Scientist: The target is an SRPBCC family protein: MHRGPEATSFRAPKRCGGDERVGRDRNHYRFRTAWEIQAPPGHVYAVLERAERYPEWWPQVRRLSRTGEDSATLRIRSALPYELSVTLRPVRRDPAAGILQIRMSGDMDGWARWAIGPGSAAGTSVVFEQEVEVNKRLLRVCAVPGRPLFIANHRLMMRSGLRGLRALLERGLDEE

The starting minibinder is: MLDPLIMTKEQLRAFADYLDFSPESREKFERFIERLSEKYGDNFPFDDDDMEEFLDLLAEALQ

Co-folded model of the target and the binder:
Amino acid sequence: MHRGPEATSFRAPKRCGGDERVGRDRNHYRFRTAWEIQAPPGHVYAVLERAERYPEWWPQVRRLSRTGEDSATLRIRSALPYELSVTLRPVRRDPAAGILQIRMSGDMDGWARWAIGPGSAAGTSVVFEQEVEVNKRLLRVCAVPGRPLFIANHRLMMRSGLRGLRALLERGLDEE
Amino acid sequence: MLDPLIMTKEQLRAFADYLDFSPESREKFERFIERLSEKYGDNFPFDDDDMEEFLDLLAEALQ
Repeated sequence: MHRGPEATSFRAPKRCGGDERVGRDRNHYRFRTAWEIQAPPGHVYAVLERAERYPEWWPQVRRLSRTGEDSATLRIRSALPYELSVTLRPVRRDPAAGILQIRMSGDMDGWARWAIGPGSAAGTSVVFEQEVEVNKRLLRVCAVPGRPLFIANHRLMMRSGLRGLRALLERGLDEE
Repeated sequence: MLDPLIMTKEQLRAFADYLDFSPESREKFERFIERLSEKYGDNFPFDDDDMEEFLDLLAEALQ
């Protein structure tokens, strides 16, 4: 039984106790990212609908494994020293409205949604929204601010996703 | 719509230490920190250009 850490420069008790009333604000995140894709909305929807193929174009998405008829486990590369693991369940698949929404549980609990519609010219506008509570045990390192780290990881992931999606869908548009 | 990322010099250095940047990547990151210090003083409210540079440095360091 015994943790024998001798040289840790973090673990300042007073900083960790400053906002103890709910703790929700520290672990709660809401993200919104808007993309413009030069491809028809139906093509974009078809790609985003197939989450099992995200590892083919989205570098931070390492693996998606089905765990049942209505669930899958997603592993995401993180700036943290370990991968994030979440279970996804579909909530809404609405091609007429351009909505793909899932519920997440595991290392993150909450929801994520793609809203896909007409963009400029013949392109597509994609809005990704996500609202999650992050498991407190993932953010136990007080010397490194967990919130900025998680925000940075999210921003990296979304930037790489946009680049991957554009590379996949915007090829060959000039041949016409 | 998104909350801005606001960090201090000390927090950024803890970030690089935790992620174990190579010496080369750490040097680039330190120069970025110094530019932020000159631009903002003590607290760095990243604008879009700051964020883009930060993400470039992270992506390079974490590959």

How does it sit?

Colleague: Binder helix 1 rests Q11, F15 and Y18 against a nonpolar patch including target P81, P145 and L149. Helix 3 lays M51 and L55 along the target helix bearing R155, L156 and R159, while binder E52 and D56 pair with its arginines. All structures and outcomes here are computed, so experiments might show something different.

Scientist: Each step edits the best design so far, the template. What is your best estimate: does D17E/M51L strengthen, weaken or preserve binding?

Colleague: Weakens, by this estimate. Binder D17 has no lasting contact, while M51 leans on target R155. Branched leucine may fit there less well, but the variant cannot be placed reliably.

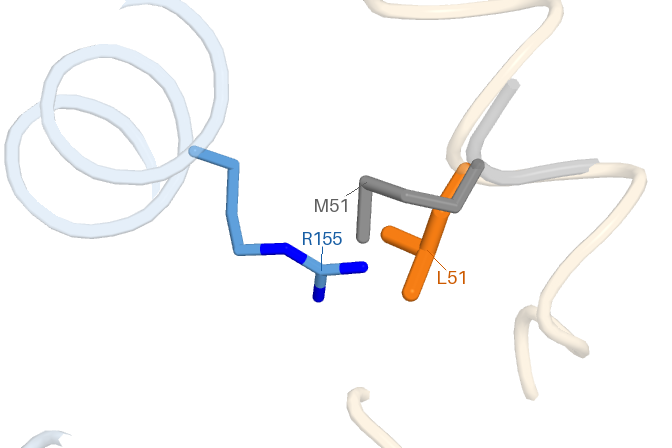
M51L is overlaid on the template's pose near target R155, with the old side chain gray, the new orange and target residues blue. Dashes in these pictures mark polar contacts in a single prediction; the text follows the consensus of the predictions, so the two can differ.

Scientist: Does L2D/A14G/F15G/L55I reduce binding?

Colleague: Yes, it reduces predicted binding, leaving the pose uncertain. In the template, L2 meets target R32, F15 meets target L149, and L55 meets the arginine-bearing helix. Lost nonpolar bulk and helix-loosening glycines may both contribute.

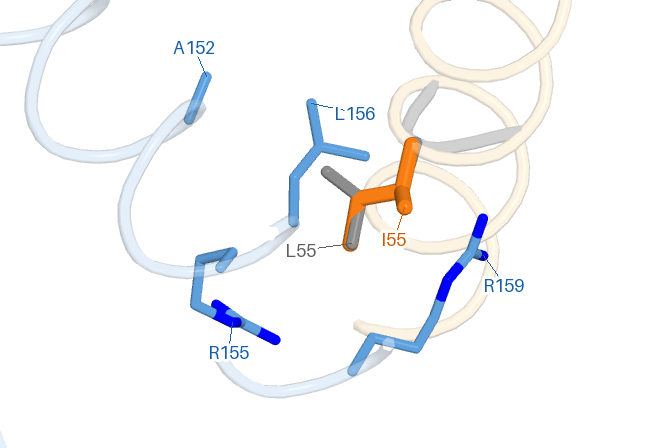
L55I is overlaid beside target A152, R155, L156 and R159.

Scientist: Your verdict on Q11E/L12A: a help, a hindrance, or neither?

Colleague: A predicted help, and both edits join the template. Binder position 11 still touches target P145 and position 12 still has no stable contact, which explains little. Elsewhere, binder D3 gains a backbone hydrogen bond with target R30, and binder M1 and L2 add packing.

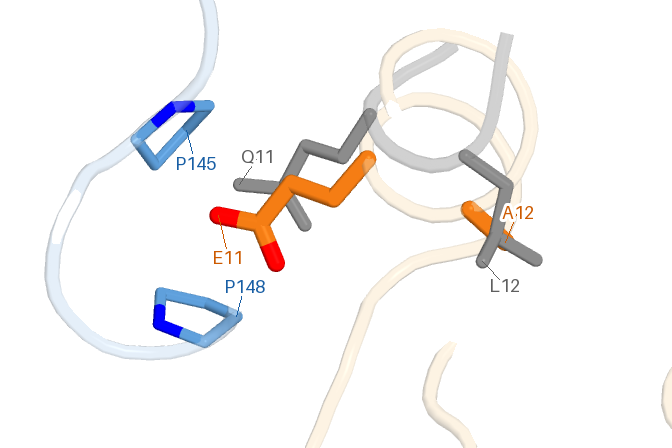
Q11E/L12A appears with target P145 and P148.

Scientist: Assess whether A59E damages binding.

Colleague: It doesn't; modelled binding improves, and the edit stays. The helix 3 alanine only grazes target L156 and R159. Glutamate lies against both and forms salt bridges with target R159 and R163, so its length and negative charge probably suit this site.

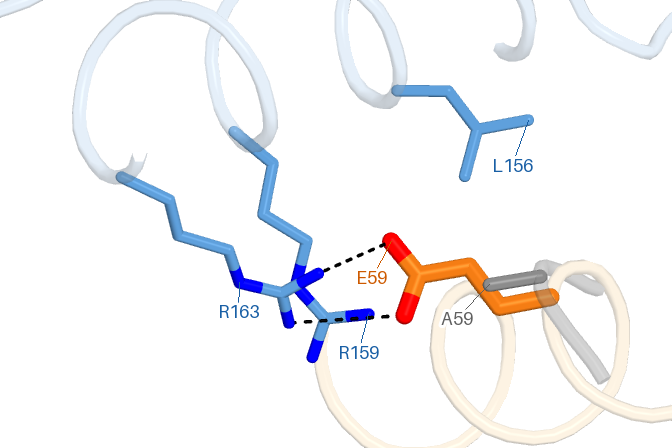
A59E appears with target L156, R159 and R163.

Scientist: Tell me whether D3F/L5F/M7I/L55Y binds better or worse than the template.

Colleague: Far worse, by prediction, with no dependable pose. Phenylalanine cannot keep binder D3's salt bridge to target R147. Binder L5 and M7 cover target P148, and binder L55 covers target L156; bulkier or differently branched replacements may crowd these surfaces.

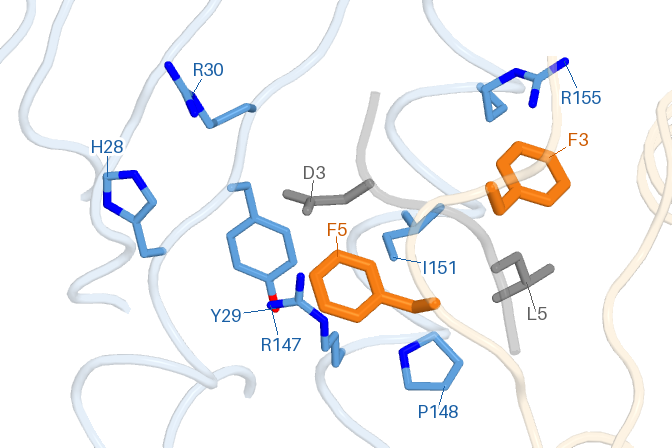
D3F/L5F is overlaid beside target H28, Y29, R30, R147, P148, I151 and R155.

Scientist: Does binding survive L2R/F15E/L55M/E59L intact?

Colleague: No, computed binding weakens greatly, and the new contacts are unclear. Binder L2, against target F31, and binder F15, against target P148, L149 and A152, both become charged. Helix 3 changes its L55 packing residue and loses E59's charge. Mismatched polarity is a plausible cause.

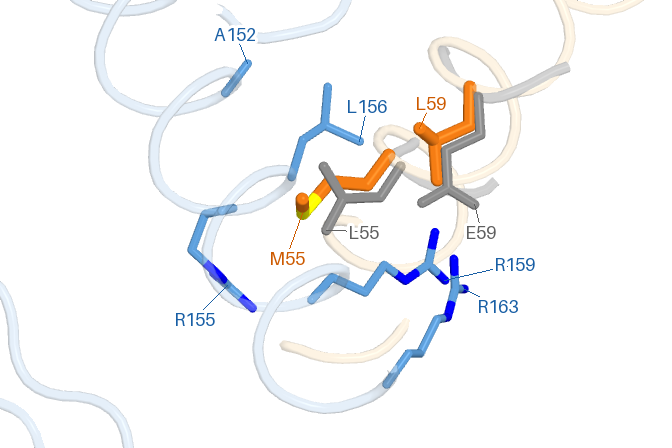
L55M/E59L is overlaid beside target A152, R155, L156, R159 and R163.

Scientist: Would you estimate that A14G/N43I/F46L/D48E strengthens, weakens or preserves binding?

Colleague: Strengthens, by this estimate, making it the template. Binder E48 forms a salt bridge with target R155 that the shorter aspartate lacks. The other new residues make no lasting contact, and binder F54 leaves target A152. The bridge may explain the gain, though no edit is tested alone.

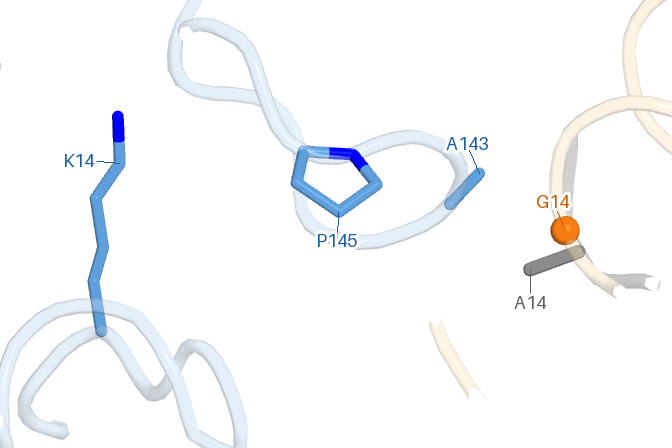
A14G appears with target K14, A143 and P145.

Scientist: Does L2M/D3E/M7Q/E52F reduce binding?

Colleague: Yes, sharply in the prediction, and no clear pose emerges. Phenylalanine cannot replace binder E52's salt bridges to target R155 and R159. The other edits may disturb the binder's N-terminal hold on target R30, R32, R147 and P148.

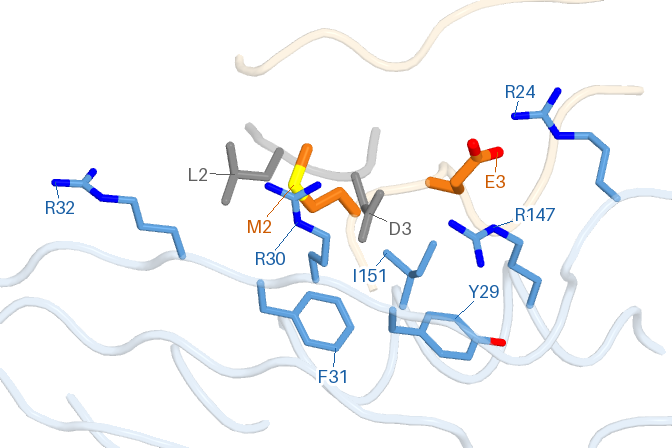
L2M/D3E is overlaid beside target R24, Y29, R30, F31, R32, R147 and I151.

Scientist: Is M1Q a help, a hindrance, or neither?

Colleague: Neither, really, as modelled, so the template stands. Binder M1 only brushes target R155 and glutamine finds no regular partner, so little changes.

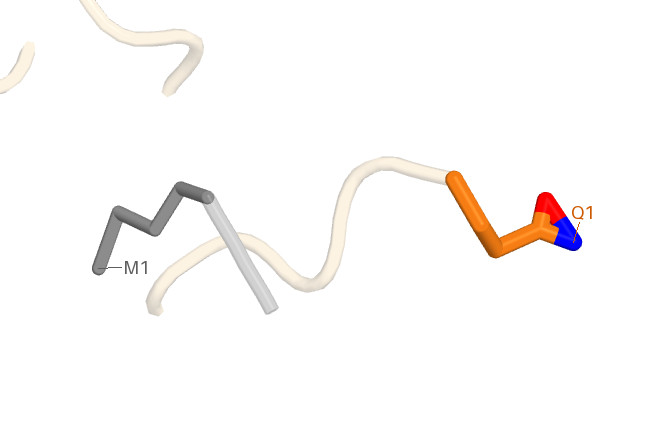
M1Q is shown as an overlay, with no target residue close enough to draw.

Scientist: Assess whether E59D damages binding.

Colleague: It does; predicted binding suffers. Aspartate keeps the bridge to target R159 but loses target R163 and L156, while binder D3 loses its bridge to target R147. With charge unchanged and the side chain one carbon shorter, reach appears to matter.

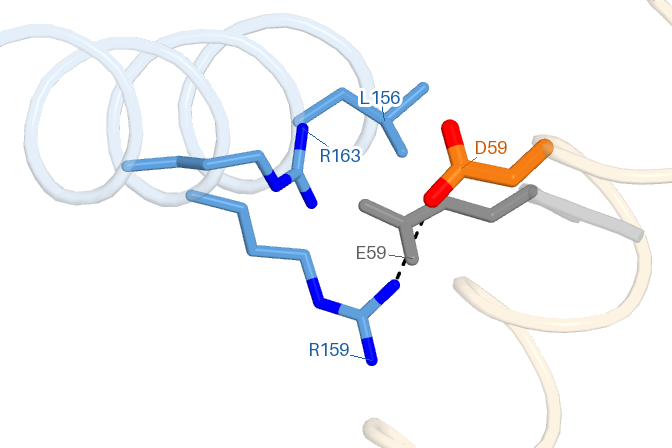
E59D appears with target L156, R159 and R163.

Scientist: Tell me whether L2H/D3L/E48K/E59L binds better or worse than the template.

Colleague: Much worse, as computed, with no trustworthy placement. Besides altering binder L2 beside target R32, this step removes the acids paired with target R147, R155, R159 and R163. The new lysine may also repel target R155.

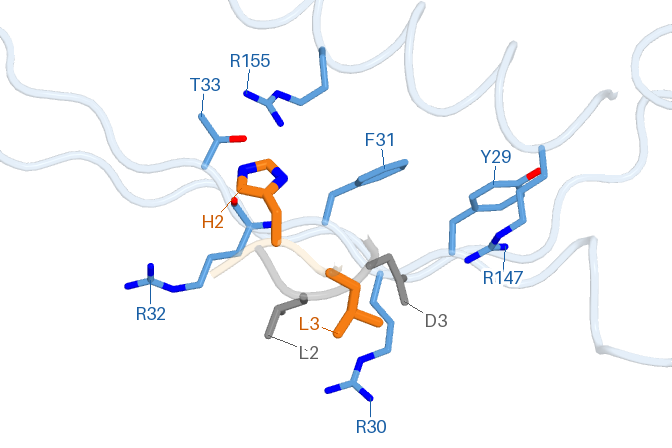
L2H/D3L is overlaid beside target Y29, R30, F31, R32, T33, R147 and R155.

Scientist: Does binding survive F15L/E59K intact?

Colleague: No, it is predicted to weaken severely. Binder L15 touches target P145 and L149 but gives up phenylalanine's contacts with target P148 and A152. Binder K59 replaces salt bridges with a positive charge near target R163. Poorer packing and repulsion could both contribute.

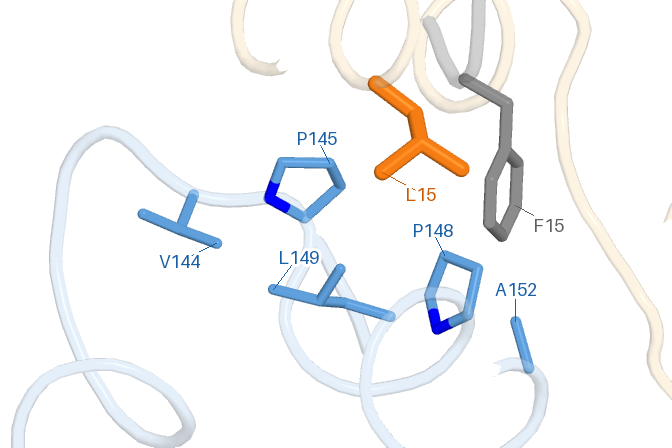
F15L appears with target V144, P145, P148, L149 and A152.

Scientist: Your best estimate for D3F/P4D/E48D/L62F: does it strengthen, weaken or preserve binding?

Colleague: Weakens greatly, by this estimate, and the binder shifts. Its position 3 loses target Y29, R30 and R147, and its position 48 loses target R155; binder F62 meets target A79 as leucine does. Binder D4 gains a bridge to target R155, apparently too little compensation.

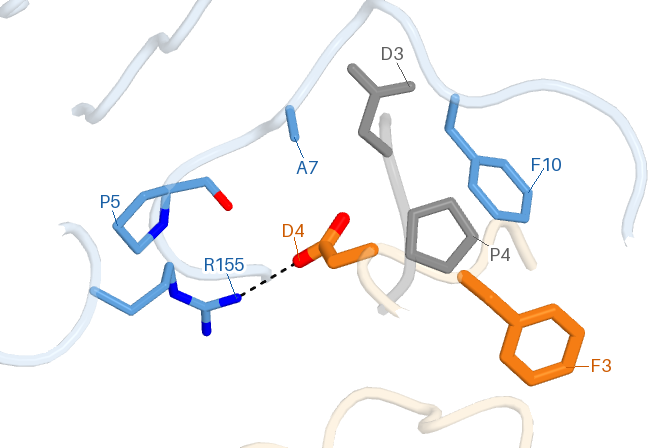
D3F/P4D is overlaid beside target P5, A7, F10 and R155.

Scientist: Does S25N reduce binding?

Colleague: No, it increases predicted binding and enters the template. Neither residue at this helix 2 position holds a target contact, so the cause is unclear. Elsewhere, binder E10 gains target A143, binder Y18 trades target V144 for V141, and binder M7 leaves target P148.

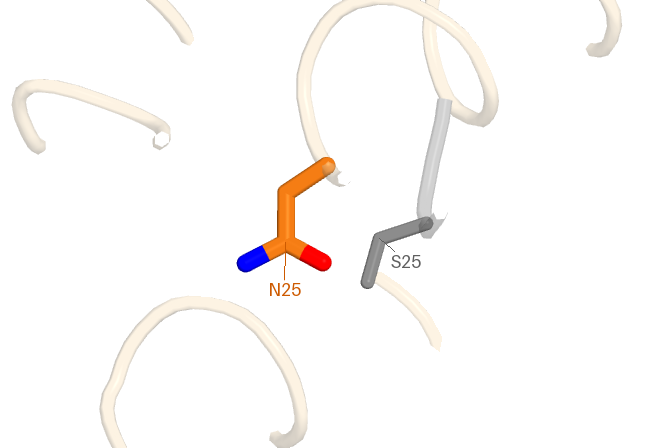
S25N appears with no target residue near enough to draw.

Scientist: What is your verdict on M51R: help, hindrance, or neither?

Colleague: A hindrance, as modelled. Methionine lies along target R155, whereas arginine brings a like charge beside it. Binder E48 and E52 also lose their bridges to that residue, suggesting the added charge disrupts neighbouring pairs.

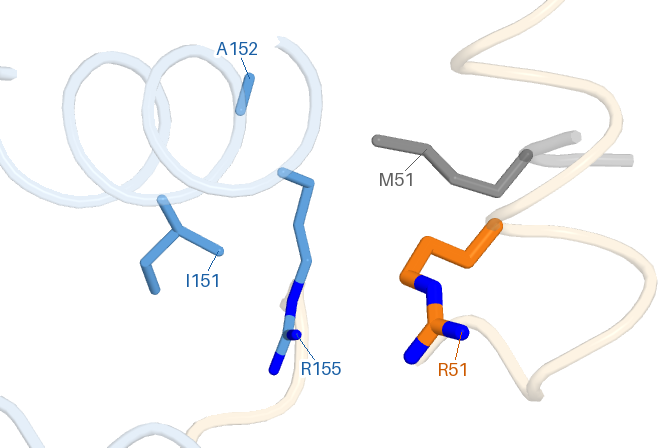
M51R appears with target I151, A152 and R155.

Scientist: Assess whether G14E/Y18K/M51L/E59K damages binding.

Colleague: It does; expected binding suffers badly, and the pose is unresolved. Lysines replace binder Y18, which rests on nonpolar target P81, V141 and L149, and binder E59, which pairs with arginines. Both look ill suited, but their effects cannot be separated from those of G14E and M51L.

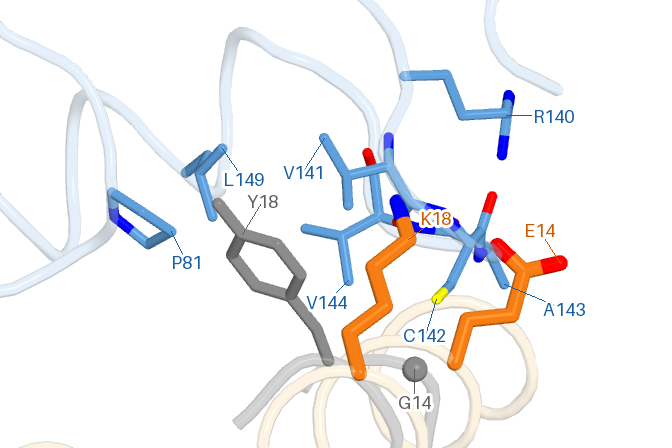
G14E/Y18K is overlaid beside target P81, R140, V141, C142, A143, V144 and L149.

Scientist: Which design comes out best?

Colleague: The one carrying Q11E/L12A/A14G/S25N/N43I/F46L/D48E/A59E, predicted to bind far better than the start, with a confidently modelled interface: MLDPLIMTKEEARGFADYLDFSPENREKFERFIERLSEKYGDIFPLDEDDMEEFLDLLEEALQ

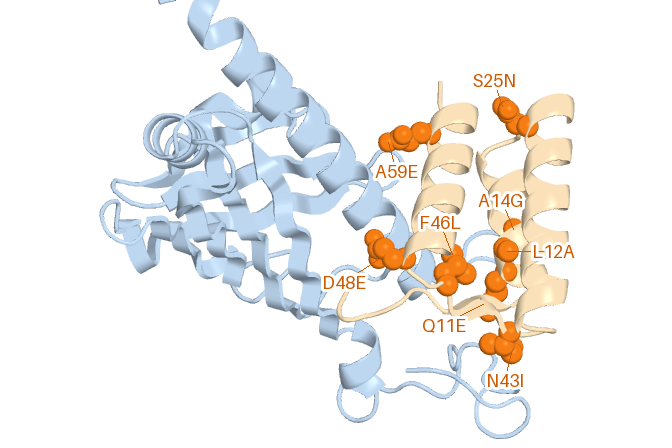
The final complex shows the target pale blue, the binder pale orange and side chains changed from the start as orange spheres.

Scientist: What does this target want from a binder?

Colleague: The predictions favor acids facing its arginines. Binder E48, E52, D56 and E59 line up along target R155, R159 and R163, while binder D3 holds target R147 and the R30 backbone. The clearest case is binder position 59, where glutamate beats both alanine and aspartate.

They also favor nonpolar packing: binder L5 and aromatic F15 and Y18 around target P148 and L149, and binder M51, L55 and L58 along target R155 and L156. That evidence is less direct, coming mostly from contacts and combined edits. They disfavor positive charge at binder positions 51 and 59, shortening or removing the paired acids, and shrinking or charging the aromatics of helix 1.